# Side-chain substitutions in a minibinder against a DUF1844 protein

The target was a DUF1844 domain-containing protein from Myxococcota.

Target sequence: MSNDDDRDIDETGLAPLPGAEATAPIDFTTFILSMSTSCMIQLGEIRDPEGRTAIDLESARHTIEILQMLDRKTEGNLSGEEDRMLAHVIADLRERYLAKHRGR

Starting binder: MSEAEEALRLAMESLARIYRRFREEGGDEEARRLARRIAAAKAHNAEFFGRFADADEEGLLRVFREVLGELLDEEEVERHAERFRRALRRAR

Predicted starting complex, target first:
Amino acid sequence: MSNDDDRDIDETGLAPLPGAEATAPIDFTTFILSMSTSCMIQLGEIRDPEGRTAIDLESARHTIEILQMLDRKTEGNLSGEEDRMLAHVIADLRERYLAKHRGR
Amino acid sequence: MSEAEEALRLAMESLARIYRRFREEGGDEEARRLARRIAAAKAHNAEFFGRFADADEEGLLRVFREVLGELLDEEEVERHAERFRRALRRAR
Repeated sequence: MSNDDDRDIDETGLAPLPGAEATAPIDFTTFILSMSTSCMIQLGEIRDPEGRTAIDLESARHTIEILQMLDRKTEGNLSGEEDRMLAHVIADLRERYLAKHRGR
Repeated sequence: MSEAEEALRLAMESLARIYRRFREEGGDEEARRLARRIAAAKAHNAEFFGRFADADEEGLLRVFREVLGELLDEEEVERHAERFRRALRRAR
């Protein structure tokens, strides 16, 4: 049925990568929420599969700084929902980081 | 409950807190859009939860359904649960 391979090109003009059919497409919000989980692990809020329980505040701070950098780099280019979601994620993680830092 | 199940529950409930703020601020429709993205984010993370030594597919799906079921209707929860199941199996 395909005359050539350009019939399946998405809105970016690129064909989907092989293996994409098994996962939902990633979008900005999904990516940020996934990073939030990573930070929760670094803060010791969620247990590591390898049995680690150590809090890694340096890595957690780095992850929060990445999120803050993304907030700056995306300024003016996020939907209202995306902007509010990112602000809430950053605020929640900062609050948790500060609590862990003080409790040390 | 297994450590894998506890980890998944904590991850999803932390995001459900953000869902509830969305609902307070912008109503049910906006919050449901966020809930769908929470579900998608956990499917992308499925490999992580599957790496726990005590990971059990049925147990992880039960937790996934329980938390997401407070956010979305049953039909949607089951669609997302199936995606999560496939992501868990791919990690094997």

All structures and binding outcomes here were computed, and none was measured.

Step 1. R21A shortened an arginine in the binder's first helix that lay against target H88. Predicted binding improved, and this became the running best. Alanine only grazed H88, so the long, flexible arginine may have cost more than its contact returned.

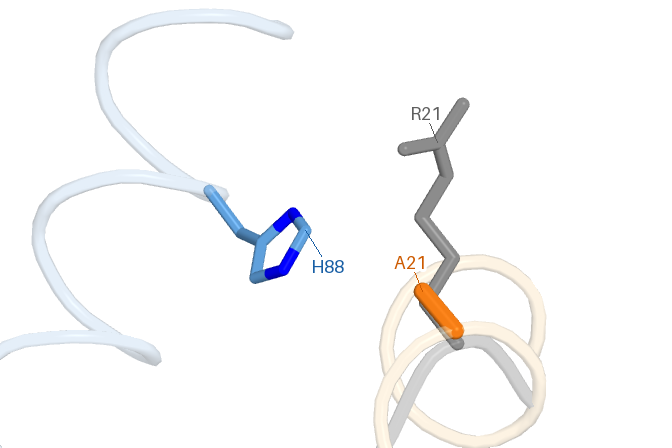
R21A beside target H88, with the old side chain gray, the new one orange and target residues blue. Each close-up shows one of several predicted models, with close polar atoms joined by dashes; the text counts only contacts that most of the models share.

Step 2. A7D in helix 1 came with N45H in helix 2. The alanine had brushed target I46 and R47, the asparagine target S34 and T37. The pair was predicted to diminish binding sharply and was dropped. No reliable complex emerged to show which substitution was responsible.

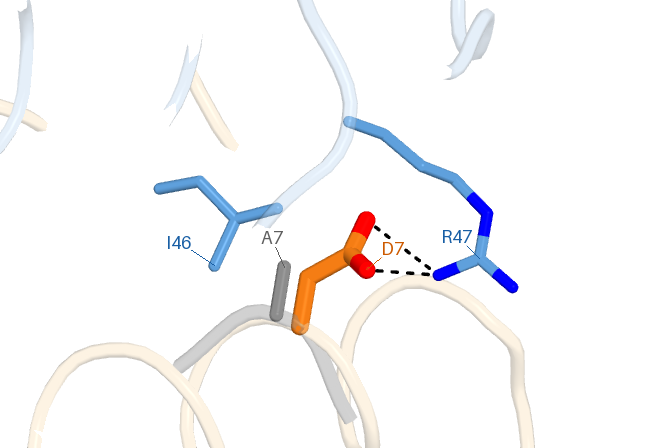
A7D near target I46 and R47.

Step 3. A7M revisited that alanine, while L34V shortened a helix 2 leucine at the fringe of target T29, L33 and M85. Predicted binding was reduced, so the running best stood. Methionine settled against target I46 and R47, and valine against M85, gains that left the decline unexplained.

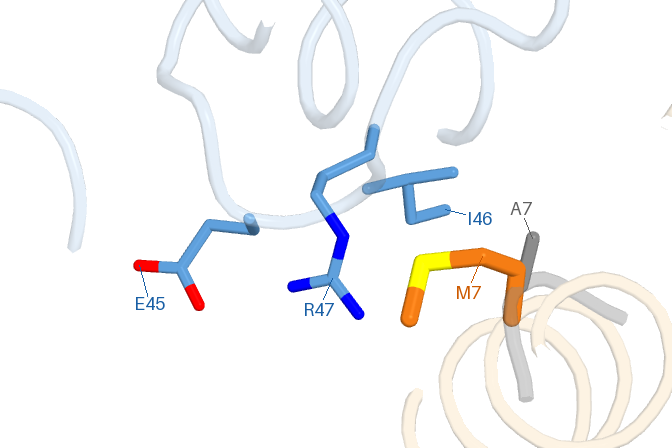
A7M with target E45, I46 and R47.

Step 4. N45D put a charge on the residue that skimmed target S34 and T37. It was expected to enhance affinity and was kept. Aspartate formed a hydrogen bond with S34, probably because a carboxylate is a good acceptor for a serine hydroxyl, and binder A41 gained contact with target T30.

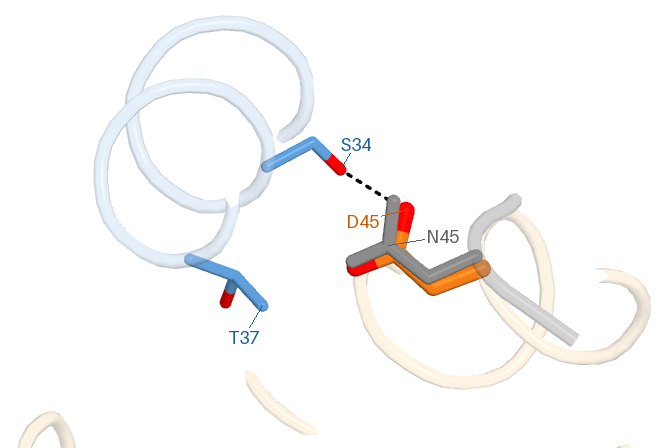
N45D beside target S34 and T37.

Step 5. L34F and A40R enlarged two helix 2 residues, the first loosely touching target T29, L33 and M85, the second T30. Predicted binding fell steeply, and neither was retained. Phenylalanine met target L33 and M85, and arginine paired with D27, but binder H44 lost its hydrogen bond to the backbone of target A24. The added bulk may have shifted the helix.

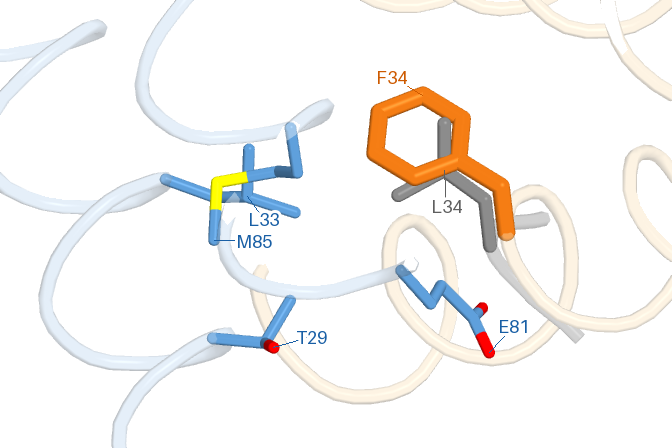
L34F among target T29, L33, E81 and M85.

Step 6. F22L and F48L replaced two rings, one in helix 1 against target E81, R84, M85 and H88, the other in helix 2 against I41, D48 and P49. Together they were predicted to boost binding, and both carried forward. The leucines kept all those partners except the acidic E81 and D48. Binder A21, E25 and L34 gained contacts, suggesting that smaller side chains allowed closer seating.

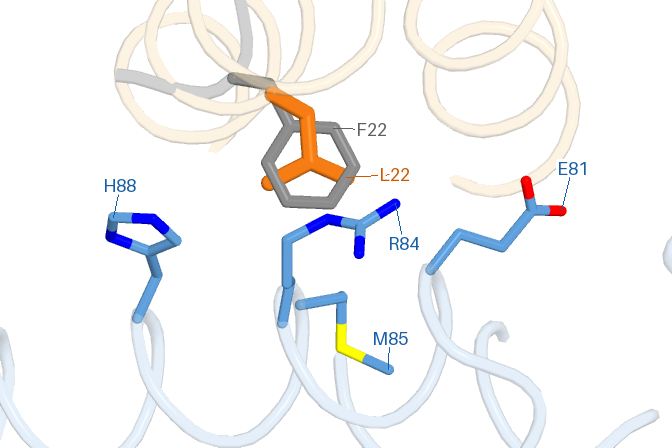
F22L with target E81, R84, M85 and H88.

Step 7. R86V changed a helix 4 arginine that had no lasting contact with the target. Predicted binding was essentially unchanged, and arginine stayed. Valine found no partner either, as would be expected outside the interface.

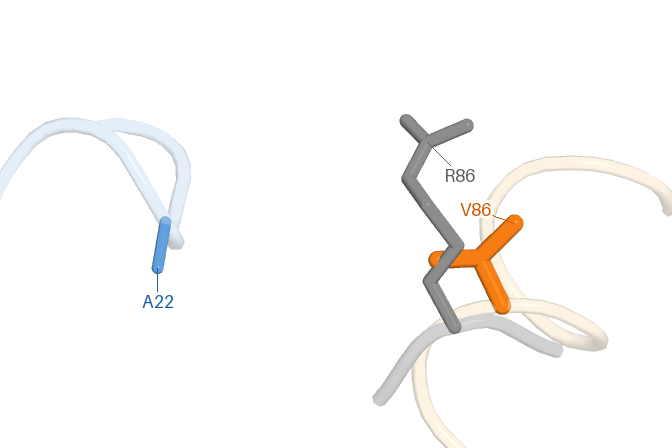
R86V, shown with target A22.

Step 8. F52L altered a binder loop residue resting on target R47, D48 and P49. This was expected to reduce affinity greatly and was discarded. Leucine held R47 and P49 but lost D48, so covering this target loop probably took a broad, flat ring.

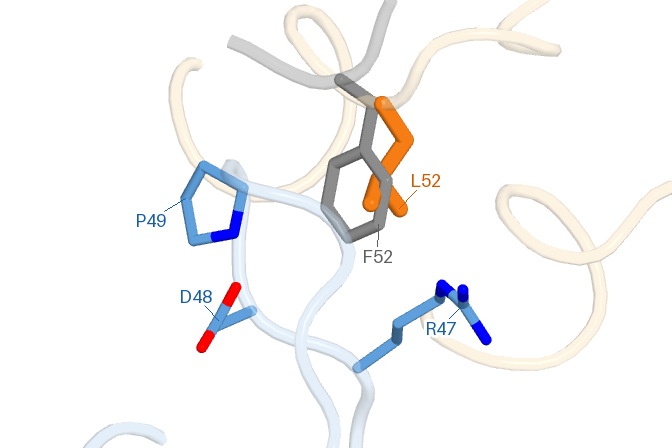
F52L against target R47, D48 and P49.

Step 9. A21L, R36Y and R51N came together. Binder A21 had touched target H88; in helix 2, R36 had no regular partner, while R51 lay on target P49 and formed a salt bridge with E50. Predicted binding was much reduced, and all three were dropped. The variant could not be placed reliably, leaving the cause open.

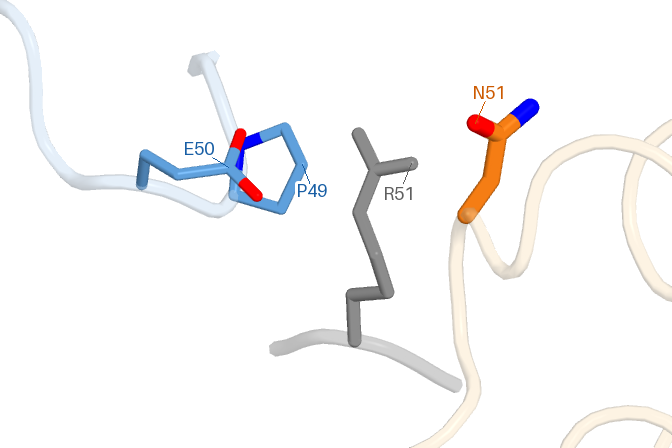
R51N near target P49 and E50, with the variant overlaid on the earlier pose.

Step 10. L15F in helix 1 and L34F replaced two leucines that both touched target L33. Predicted binding hardly moved, so the running best stood. Both rings kept L33, with F15 adding target S36 and F34 adding T29 and M85. Wider contact alone was apparently not enough.

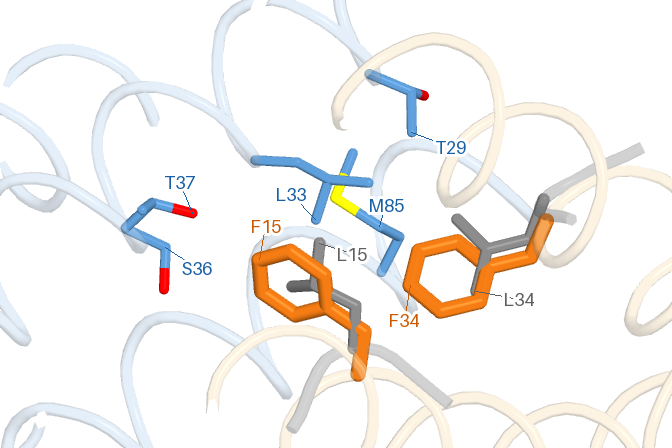
L15F and L34F with target T29, L33, S36, T37 and M85.

Step 11. E25K and R51K introduced two lysines. E25, in helix 1, had leaned on target R84 and hydrogen-bonded to H88, while R51 had engaged target P49 and E50. The pair was predicted to diminish binding severely and was set aside. K25 lost steady contact, perhaps repelled by R84, and K51 kept P49 without the salt bridge. Either loss could have mattered.

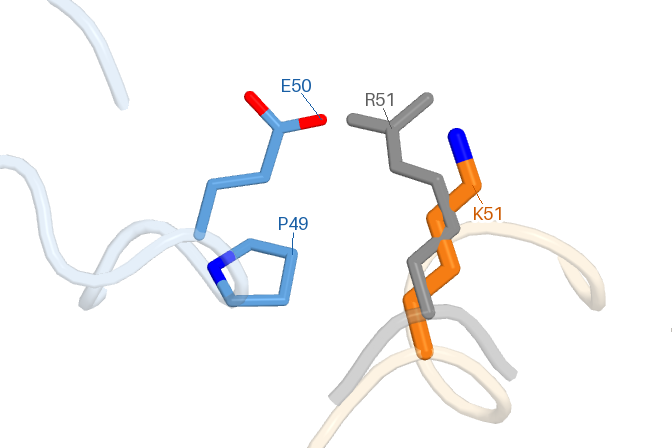
R51K beside target P49 and E50.

Step 12. E25V removed the same glutamate, alongside R33F and I38V in helix 2, where arginine had formed a salt bridge with target E81 and isoleucine had touched target L33. A large reduction in affinity was expected, and none was kept. The valines scarcely reached target R84 and L33, and phenylalanine met E81 without balancing its charge. Lost packing and lost charge pairing may both have contributed.

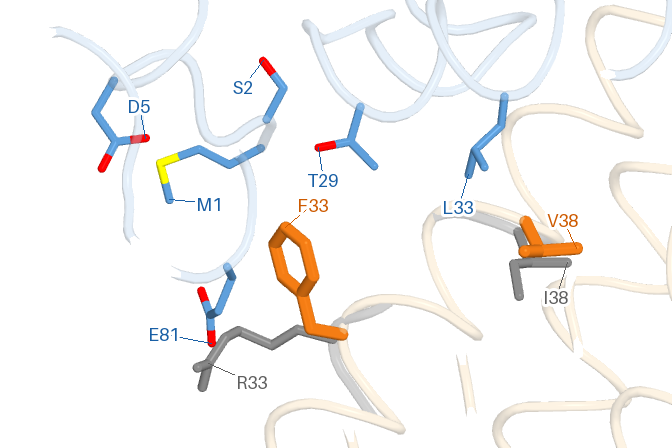
R33F and I38V with target residues including T29, L33 and E81.

Step 13. L15F and L34F again replaced the leucines on target L33, now with K42M at a helix 2 lysine hydrogen-bonded to target T37. Predicted binding improved, and all three entered the running best. The rings made their step 10 contacts, F15 also reached target M40, and methionine only brushed T37. K42M was the sole difference from step 10, so in this setting it supplied the gain, possibly by avoiding a partly buried charge.

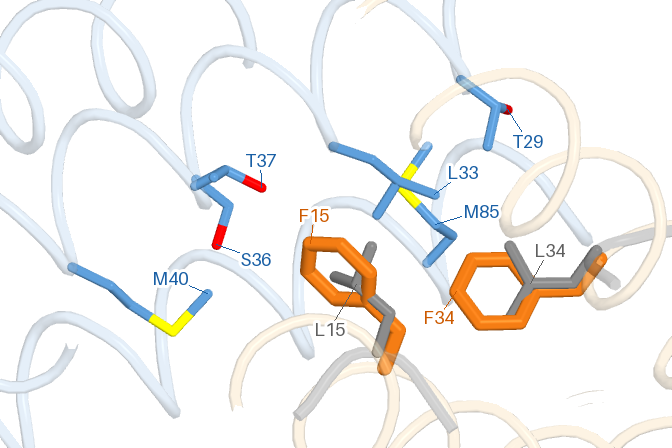
L15F and L34F among target T29, L33, S36, T37, M40 and M85.

Step 14. F15Y, F34I and R51Y changed the ring on target L33, S36 and M40, the ring on T29, L33 and M85, and the arginine on P49 and E50. They were expected to reduce affinity markedly and were discarded. Binder Y15 hydrogen-bonded to target L33 and T37, Y51 to target S38, and I34 met target E81 and M85. Binder L48, however, lost both partners, and the new bonds apparently could not repay the disturbed packing and missing E50 salt bridge.

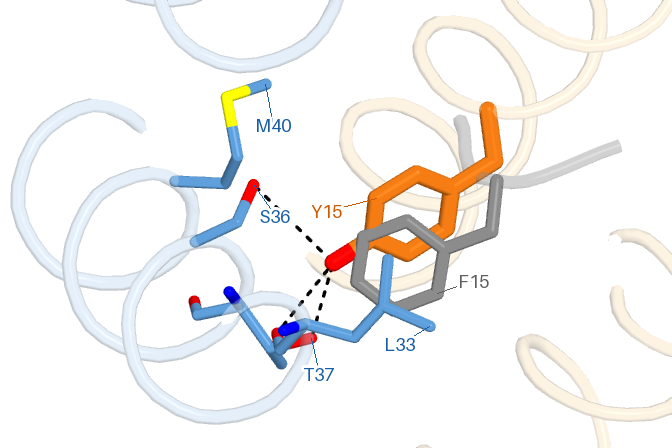
F15Y with target L33, S36, T37 and M40.

Step 15. F49N replaced a helix 2 ring that only grazed target T37. Predicted binding dropped sharply, so phenylalanine stayed. Asparagine hardly reached target S34, while binder L10 lost target I46 and binder R17 lost its salt bridge to target D92. Such scattered losses suggested that the ring supported the binder's own shape.

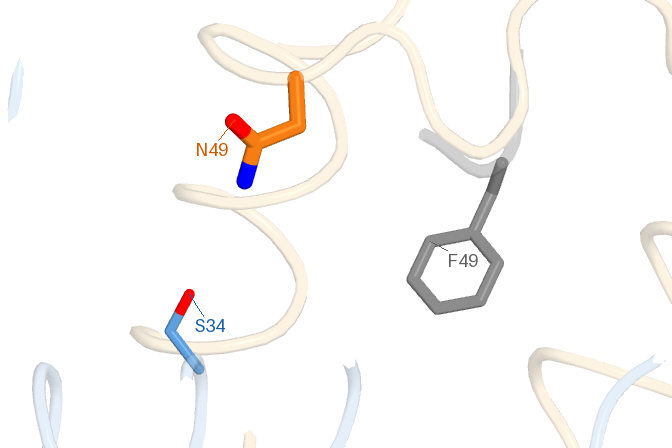
F49N near target S34, with the old binder overlaid on the new pose.

Step 16. L22Q and F34Y added polar groups to residues touching target R84 and M85, and T29, L33 and M85, respectively; R83A trimmed a helix 4 residue with no stable target partner. The trio was predicted to diminish binding greatly and was dropped. Glutamine made only faint contacts, tyrosine lost T29, and alanine remained unengaged. Polar groups may have been poor neighbours for the nonpolar M85.

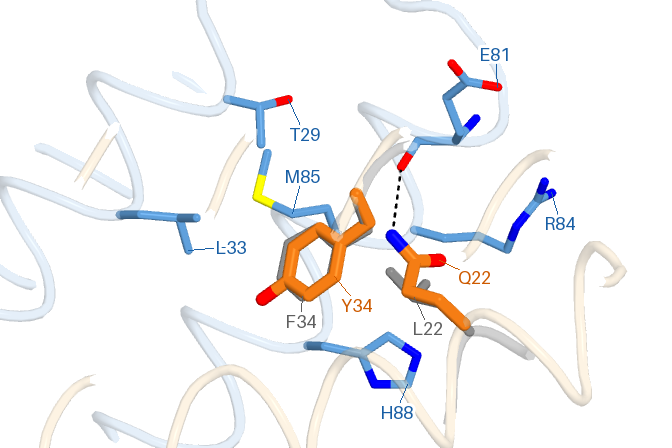
F34Y and L22Q with target T29, L33, E81, R84, M85 and H88.

Step 17. A7V, F15V and F52Q changed the alanine near target I46, the ring on L33, S36 and M40, and the ring on R47, D48 and P49. Predicted binding was heavily reduced, and the running best stood. Losing two rings was a plausible cause, but there was no dependable structure to confirm it.

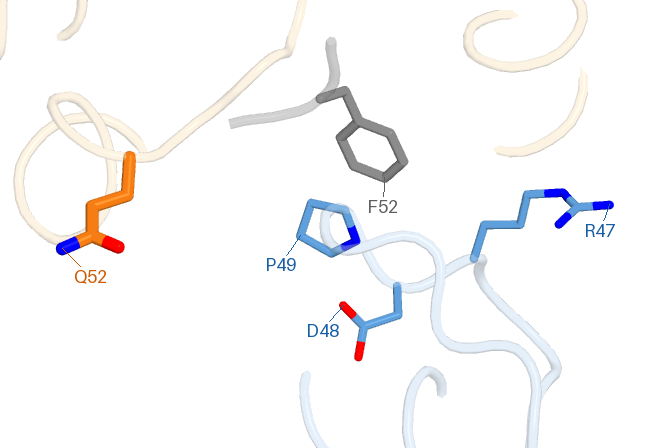
F52Q near target R47, D48 and P49, with the variant overlaid on the earlier pose.

Step 18. R51H shortened the arginine that spanned target P49 and E50. It was expected to reduce affinity steeply and was not kept. Histidine touched target I41 instead, and binder L48 lost I41 and P49. Arginine's reach and charged tip probably secured this edge, since neither histidine, lysine nor tyrosine reproduced its salt bridge.

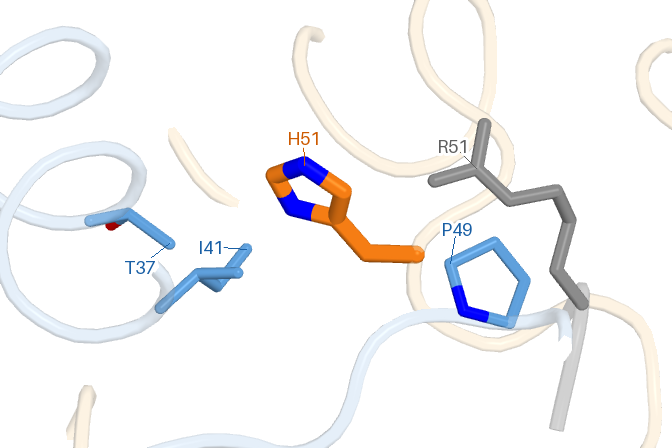
R51H near target T37, I41 and P49, with the old binder overlaid on the new pose.

The best design overall came from step 13 and carried L15F, A at position 21 from R21A, F22L, L34F, K42M, N45D and F48L. Its complex was modelled with confidence, and predicted binding was greatly improved over the start.

Final binder: MSEAEEALRLAMESFARIYRALREEGGDEEARRFARRIAAAMAHDAELFGRFADADEEGLLRVFREVLGELLDEEEVERHAERFRRALRRAR

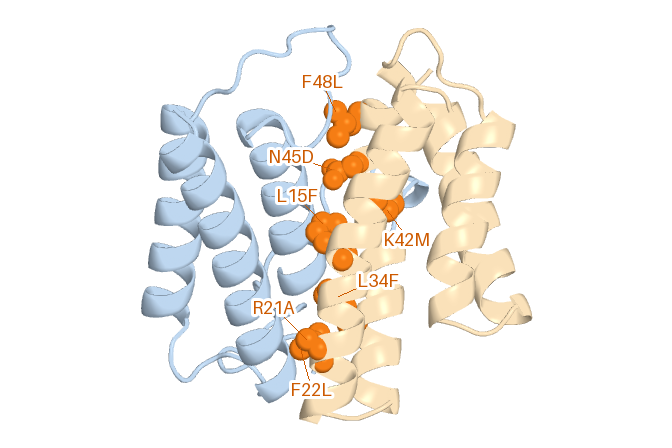
The final complex, with the target pale blue, the binder pale orange and substituted side chains as orange spheres.

For this target, the predictions favored a nonpolar centre: phenylalanines at binder positions 15 and 34 around target L33, accompanied by methionine at 42, with leucines at 22 and 48 and a small residue at 21. Around that centre they favored matched polar partners, with binder D45 on target S34, E25 on target H88, and arginines 17, 33, 37 and 51 on target D92, E81, D27 and E50. Of those arginines, only R51 was tested alone.

The clearest things to avoid were shrinking binder F52 on the target loop, making binder F49 small and polar, and giving up binder R51. Combined substitutions also cautioned against polar groups at binder positions 15, 22 and 34, and against losing E25. Extra contacts did not by themselves improve predicted binding, especially when established ones were lost in exchange.